Scientist: The target is a bacterial acyl-CoA dehydrogenase domain-containing protein.

Target sequence: MTVAAARSGSVPELADQLDAAWQRLVAVTAGMFASGDVEAAMANSAVYLEAFGHIVVAWIWLEQVLAAEGQTGDFYDGKRQAARYFFRYELPRTAPQLDLLESLDRTTLEMRANWF

Starting nanobody sequence: QVQLVESGGGLVQTGGSLRLSCAASGRFFLIIRMGWFRQAPGKEREFVSSISWILGRTFYANSVKGRFTISRDNAKNTVYLQMNSLKAEDTAVYYCAASTGFPRSPYDPDEYAYWGQGTQVTVSS

Predicted complex (target, then binder):
Amino acid sequence: MTVAAARSGSVPELADQLDAAWQRLVAVTAGMFASGDVEAAMANSAVYLEAFGHIVVAWIWLEQVLAAEGQTGDFYDGKRQAARYFFRYELPRTAPQLDLLESLDRTTLEMRANWF
Amino acid sequence: QVQLVESGGGLVQTGGSLRLSCAASGRFFLIIRMGWFRQAPGKEREFVSSISWILGRTFYANSVKGRFTISRDNAKNTVYLQMNSLKAEDTAVYYCAASTGFPRSPYDPDEYAYWGQGTQVTVSS
């Protein structure tokens, strides 16, 4: 086994990546409620649900990989590779979604502070 | 903060059964995974079982597979550990634990931030 294969897409690495996205979503959620701006929260609901959806699907893949630890064969190798694909190419889509959500929350707070 | 309260421990004879409960309160909606751990006198705390909060995937220590079942009641925010065919080796304080992040391992107690007070299970011959 190469060092790259042993490190890339490992369970700890996948868990860390998913946790980072999750903690950002939790922080965005808390910021929306702290602002008290229900209209801004609802205006961003589609982007929020897309980010949440990617996190949930990644969670499903992580759970399957955890259940497959120590198992060998084409079936389990395929599951691990599919999970690595999702984490490499699909879960990162949450980054621009979370960037937008974070910027809109901050913009709302700055508008209230600056104009009152 | 998440608060966890265990119940259901007690004294039982070998071959008997017990059902442990762990009720979550506070910010329980942030829970990702809950688990049961146990600590026998003179031993380190060891993993027993865990369940993902929403997805329901379960993991078991080899020593309890086929005898213990973890389950969750969403309406009550409670996890259960049904312990059947109890052995003297199952004697321990049983702890409920929860994580609000995605743990790197469902087995590692250091990955769980919230713990109950523990409930004693004693199996006598």

Every effect described here rests on how a structure prediction model rates the interface, so structures and outcomes alike are computed rather than measured.

Numbering each chain sequentially, what does lysine in place of the nanobody's Gly101, in CDR3, do?

Colleague: The mutant ranks better and becomes the parent sequence. Glycine only grazes the target's Asp19 and Gln23, whereas lysine lies against Asp19, where a positive side chain plausibly suits the acid. The binder's Phe102 loses its backbone hydrogen bond to Asp19, while its Pro103 gains contact with target Leu66.

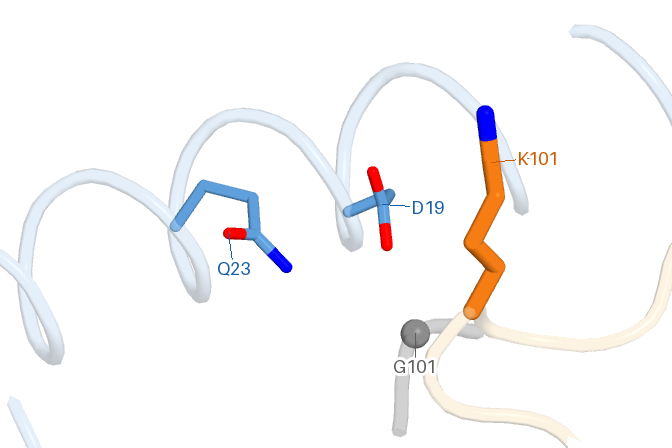
Lysine in place of Gly101 near target Asp19 and Gln23, with the old residue gray, the new one orange and the target's residues blue. These views use one predicted model apiece and draw its polar contacts as dashes; the text goes by what most predictions agree on, which may be fewer bonds.

Scientist: What about prolines in place of Ile32 in CDR1 and Ile54 in CDR2, with isoleucine in place of Pro103?

Colleague: That ranks worse. Both prolines still meet target Trp59, but position 32 loses target Trp22, and Ile103 hardly reaches target Leu66. Other contacts shift both ways. Poorer hydrophobic packing may be responsible, though no single substitution can be blamed.

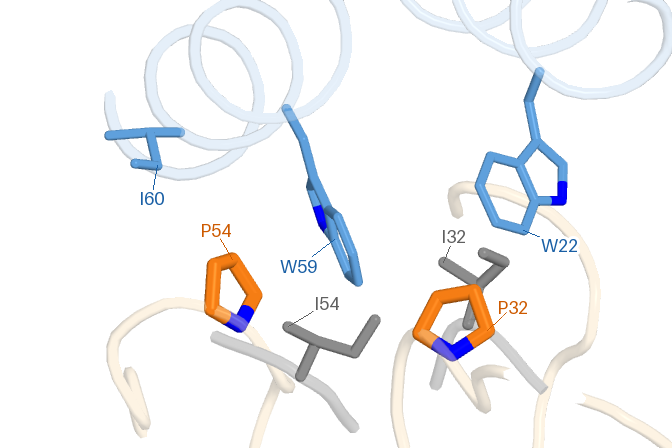
Prolines in place of Ile32 and Ile54, with target Trp22, Trp59 and Ile60.

Scientist: And valine in place of Pro103, alone?

Colleague: It ranks about the same, so proline stays. Valine trades packing against target Leu66 for light touches there and on Ala15 and Leu62, while the binder's Phe102 recovers its backbone hydrogen bond. These changes may offset each other.

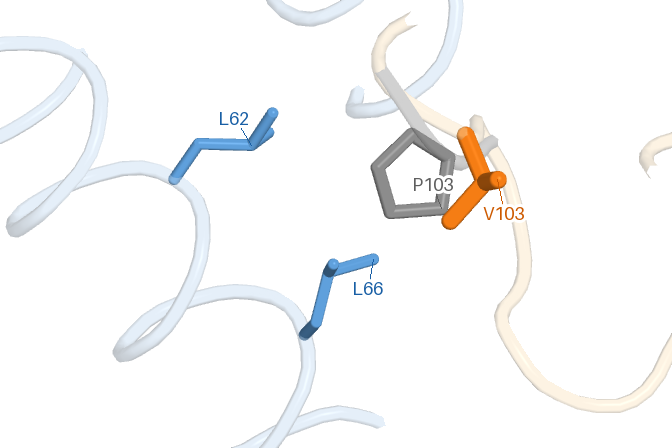
Valine in place of Pro103, beside target Leu62 and Leu66.

Scientist: How does leucine in place of Phe102 fare?

Colleague: It ranks far worse. Phenylalanine nestles among the target's Leu18, Asp19, Trp22, Trp59 and Leu62, a largely hydrophobic patch on helices. The mutant cannot be placed reliably on the target, which suggests that a smaller, nonaromatic side chain fills this site poorly.

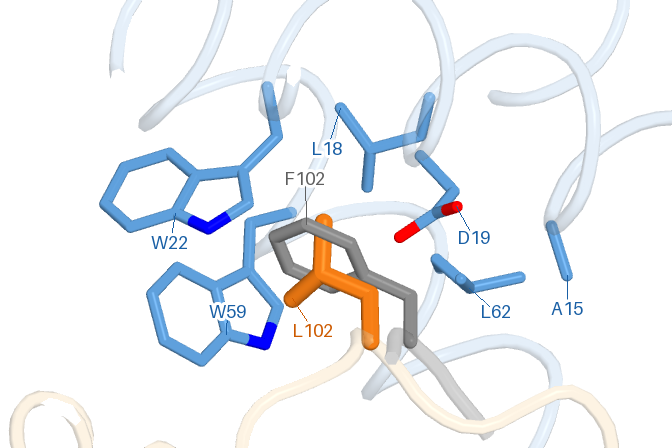
Leucine in place of Phe102, among target Ala15, Leu18, Asp19, Trp22, Trp59 and Leu62.

Scientist: Suppose we have phenylalanine in place of Ile54, serine in place of Arg57 in CDR2, and isoleucine in place of Pro103?

Colleague: Together they rank worse. Position 54 keeps target Trp59. Ser57 hydrogen-bonds to target Glu63, replacing arginine's packing against Glu63 and Ala67, and position 103 loosens its contact with target Leu66. The contacts don't single out a cause.

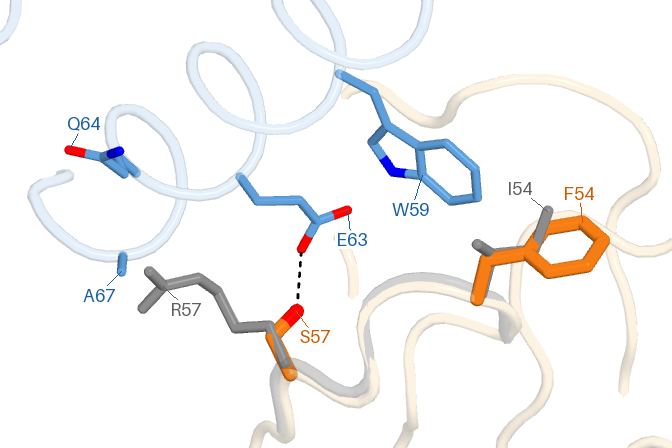
Serine in place of Arg57 and phenylalanine in place of Ile54, with target Trp59, Glu63, Gln64 and Ala67.

Scientist: What happens with valine in place of Pro106, in CDR3?

Colleague: This one ranks better and is carried forward. Proline only brushes target Leu66, but valine rests against it. The branched side chain probably covers that hydrophobic surface more fully.

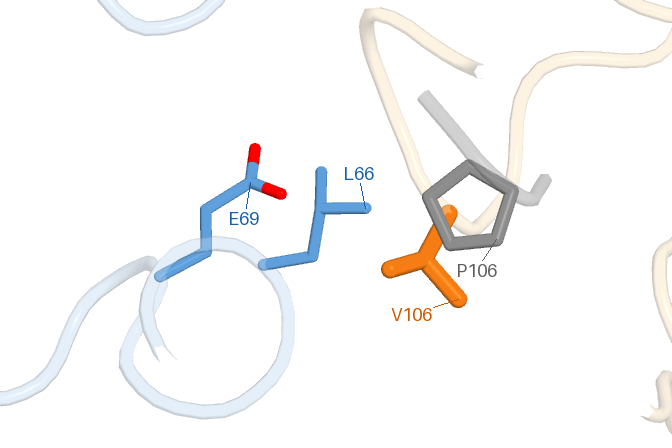
Valine in place of Pro106, near target Leu66 and Glu69.

Scientist: What of serine in place of Leu30 in CDR1, valine in place of Pro103 and histidine in place of Arg104?

Colleague: The combination ranks far worse, with no dependable predicted complex. In the parent sequence, Leu30 skims target Val26, Pro103 meets target Leu66, and Arg104 contacts target Pro12 and Ala15 and forms a salt bridge with Asp16. Which substitution matters is unresolved.

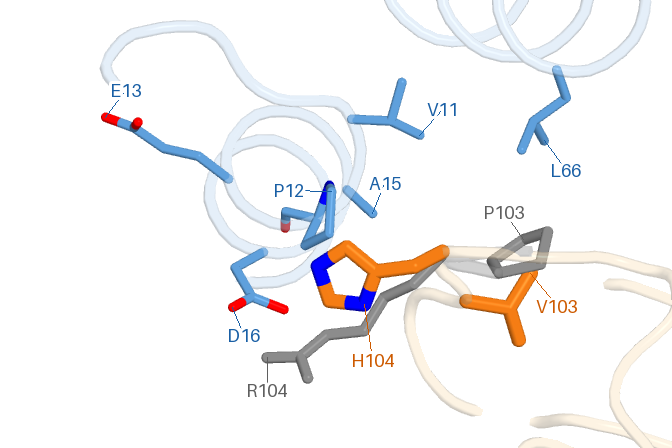
Histidine in place of Arg104 and valine in place of Pro103, laid onto the parent sequence's pose near target Pro12, Ala15, Asp16 and Leu66.

Scientist: And aspartate in place of Ser52, in CDR2?

Colleague: It ranks worse. Serine hydrogen-bonds to target Glu63. Aspartate sits against target Trp59 and Glu63, bringing two negative charges together, so repulsion is the likely cost.

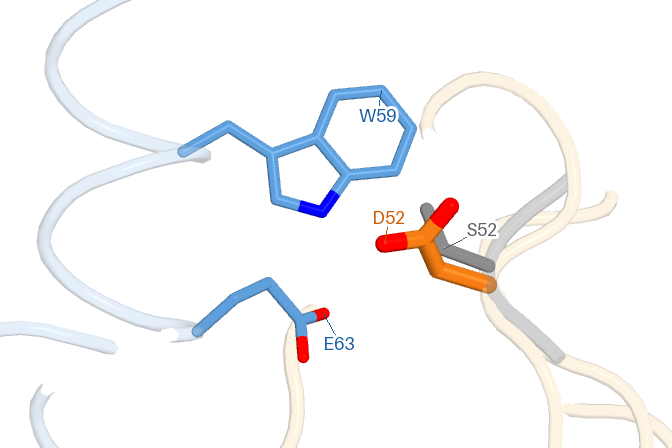
Aspartate in place of Ser52, beside target Trp59 and Glu63.

Scientist: What does proline in place of Asp108 do in CDR3?

Colleague: The ranking is essentially unchanged, and the parent sequence stays. Neither residue touches the target consistently. The binder's Ser105 gains a hydrogen bond to target Glu69, without evident benefit.

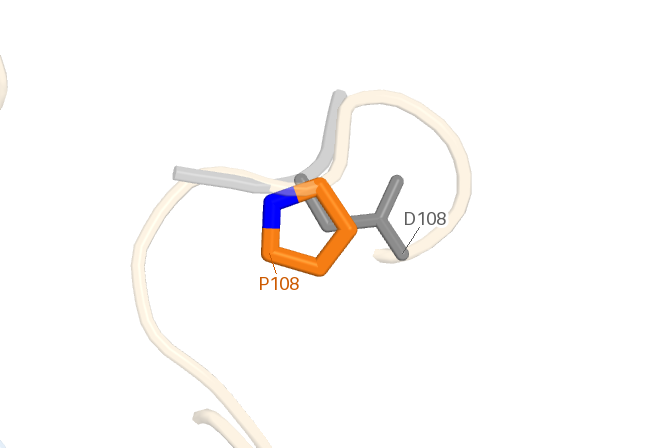
Proline in place of Asp108, with no target residue close enough to draw.

Scientist: How about threonine in place of Phe28, in CDR1?

Colleague: That ranks level with the parent sequence and isn't kept. Neither side chain makes lasting contact with the target, which probably explains the indifference.

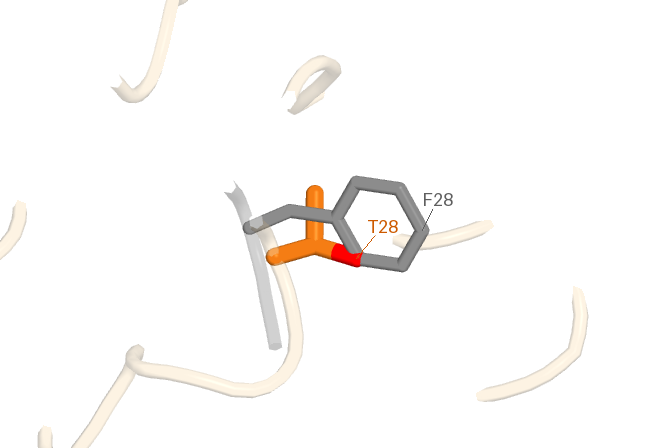
Threonine in place of Phe28, with no target residue near enough to show.

Scientist: What comes of serine in place of Arg57, valine in place of Pro103 and proline in place of Asp108?

Colleague: The mutant ranks better, and all three enter the parent sequence. Ser57 hydrogen-bonds to target Glu63, where arginine simply packed, while the binder's Ser52 loses its bond to that acid. Val103 maintains contact with target Leu66, and Pro108 grazes target Arg7. The binder's Ser105 gains a hydrogen bond to target Glu69, and its Tyr107 settles against the same residue.

Val103 and Pro108 each make little difference alone, and Ser57 appears only alongside other substitutions, so the gain can be credited only to the set.

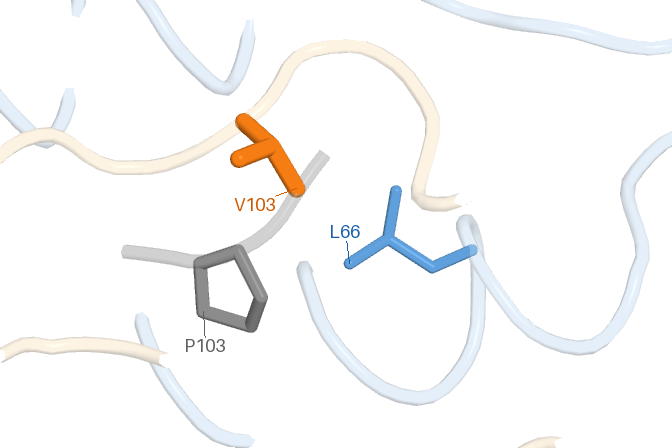
Valine in place of Pro103, beside target Leu66.

Scientist: And tyrosine in place of Phe102?

Colleague: It ranks far worse, and no trustworthy binding pose emerges. Tyrosine adds just a hydroxyl, but phenylalanine's neighbors include the target's Ala15, Leu18, Trp22, Trp59 and Leu62. That site may lack the room or a polar partner for it.

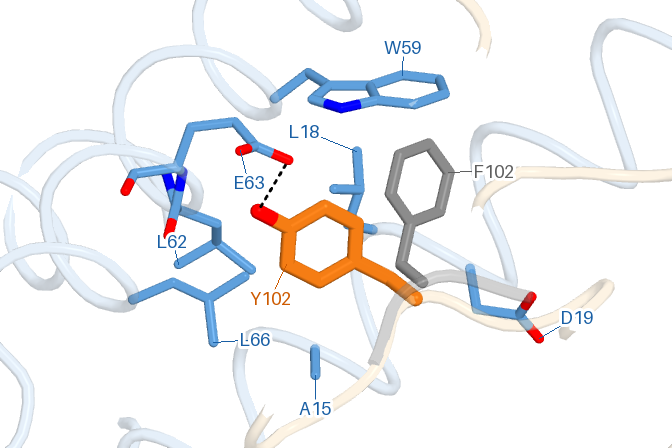
Tyrosine in place of Phe102, among target Ala15, Leu18, Asp19, Trp59 and Leu62.

Scientist: How does arginine in place of Lys101 compare?

Colleague: The two rank about equally, so lysine remains. Arginine keeps the packing against target Asp19 and adds a salt bridge, a reminder that an extra modelled interaction need not improve a design.

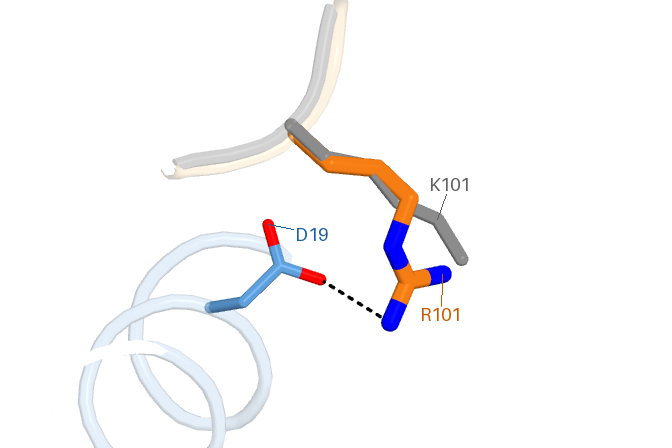
Arginine in place of Lys101, beside target Asp19.

Scientist: Take aspartate in place of Arg33 in CDR1, asparagine in place of Ser52 and tryptophan in place of Pro108. What then?

Colleague: That mutant ranks far worse, and its placement is uncertain. Arg33 forms a salt bridge with target Glu63 in the parent sequence, while Ser52 and Pro108 make only glancing contacts. Reversing the charge beside Glu63 is a plausible cause, but the other substitutions could contribute.

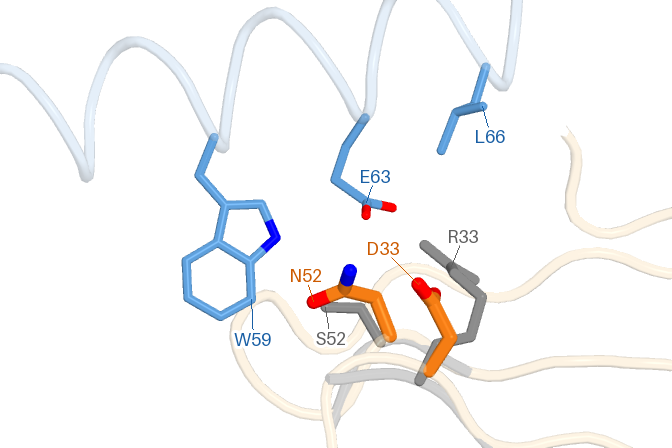
Aspartate in place of Arg33 and asparagine in place of Ser52, laid onto the parent sequence's pose near target Trp59, Glu63 and Leu66.

Scientist: What about glycine in place of Pro108?

Colleague: Glycine ranks worse. The faint contact with target Arg7 disappears, which seems too little to explain the result. Greater backbone freedom may unsettle the neighboring stretch of CDR3.

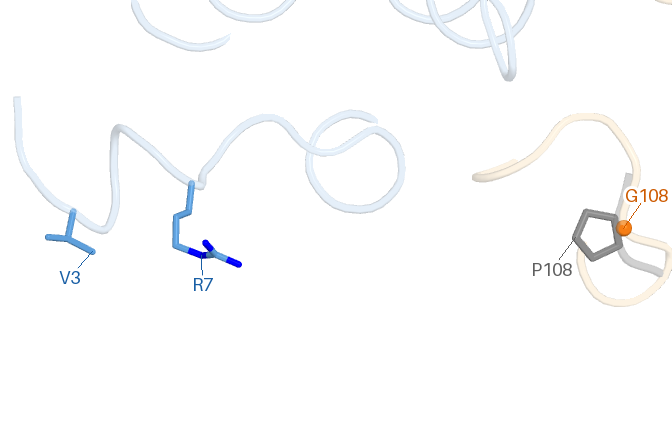
Glycine in place of Pro108, with target Val3 and Arg7.

Scientist: And serine in place of Arg104?

Colleague: The ranking holds about steady, and arginine stays. Arginine lies against target Met1 and Pro12 and forms a salt bridge with Asp16. Serine contacts target Val11 and Pro12, while the binder's Ile54 picks up target Trp22. The salt bridge appears dispensable here.

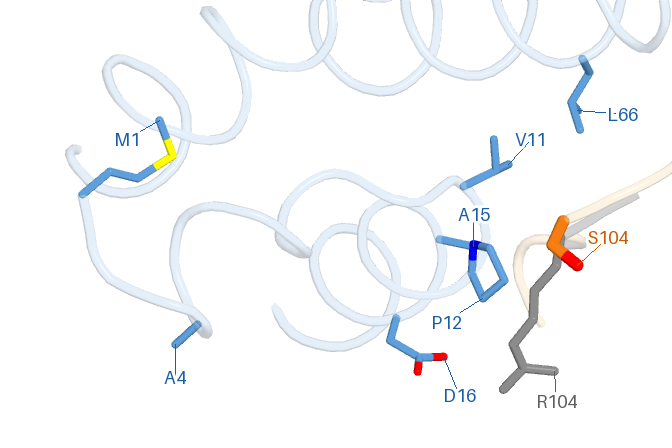
Serine in place of Arg104, near target Met1, Val11, Pro12 and Asp16.

Scientist: What follows from methionine in place of Ile32, tryptophan in place of Phe102 and arginine in place of Pro108?

Colleague: They rank far worse. Position 32 loses target Trp22 and Trp59, and position 108 its light touch on target Arg7. Trp102 keeps phenylalanine's neighbors but not the backbone hydrogen bond to target Asp19. The binder's Lys101 also leaves Asp19, and its Leu55 shifts from target Ile60 to Glu63. The larger ring may displace the loops, though its effect isn't isolated.

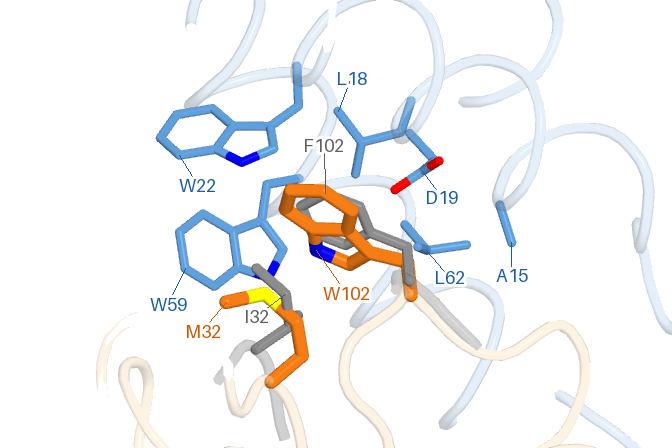
Tryptophan in place of Phe102 and methionine in place of Ile32, with target Leu18, Asp19, Trp22, Trp59 and Leu62.

Scientist: How about histidine in place of Ser52, arginine in place of Ser57 and asparagine in place of Ser105?

Colleague: This ranks far worse and yields no reliable complex. In the parent sequence, Ser52 skirts target Trp59 and Glu63, Ser57 hydrogen-bonds to Glu63, and Ser105 bonds to target Arg7 and Glu69. Bulkier residues may disrupt those polar contacts, but their separate effects are unknown.

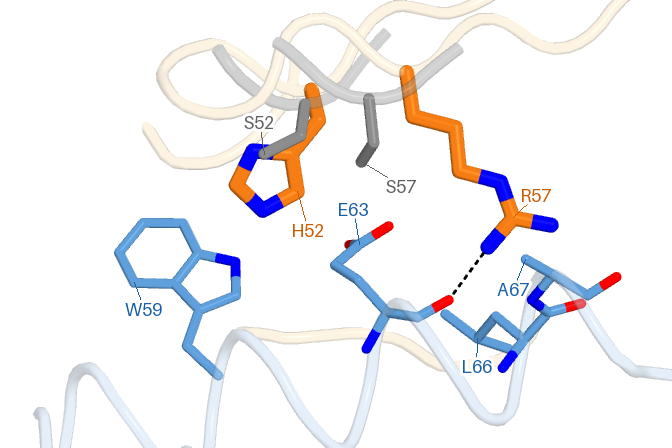
Arginine in place of Ser57 and histidine in place of Ser52, with target Trp59, Glu63, Leu66 and Ala67.

Scientist: Which design is best overall?

Colleague: The one carrying Ser57, Lys101, Val103, Val106 and Pro108. It ranks far better than the start, and its interface is predicted with confidence.

Its sequence: QVQLVESGGGLVQTGGSLRLSCAASGRFFLIIRMGWFRQAPGKEREFVSSISWILGSTFYANSVKGRFTISRDNAKNTVYLQMNSLKAEDTAVYYCAASTKFVRSVYPPDEYAYWGQGTQVTVSS

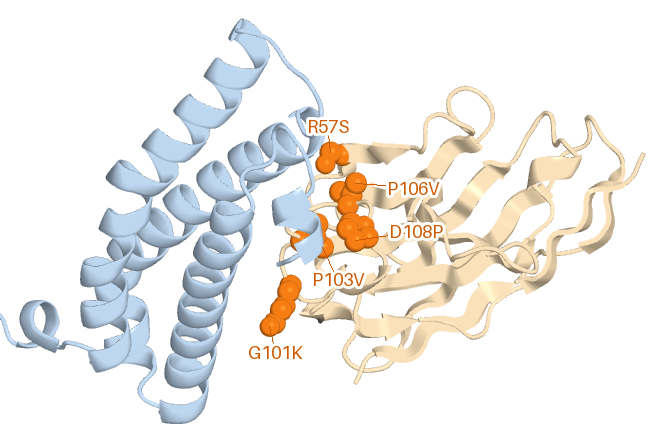
The whole final complex, with the target pale blue, the binder pale orange and side chains that differ from the start as orange spheres.

Scientist: So what does this target want from a binder?

Colleague: The predictions favor phenylalanine at binder position 102, seated among target Leu18, Trp22, Trp59 and Leu62. Hydrophobic binder residues surround it: Ile32, Ile54 and Leu55 cover target Trp59, while Phe59, Val103 and Val106 cover target Leu66.

The target's acids are best met by positive or hydrogen-bonding partners: lysine or arginine at 101 for Asp19, Arg33 and Ser57 for Glu63, and Ser105 for Glu69. Binder positions 28 and 104 tolerate threonine and serine, respectively.

The predictions argue against leucine or tyrosine at 102, a negative charge at 52 beside target Glu63, and glycine at 108. Tryptophan at 102 and replacements for Ile32 or Arg33 also look unfavorable, though that evidence comes only from combined substitutions.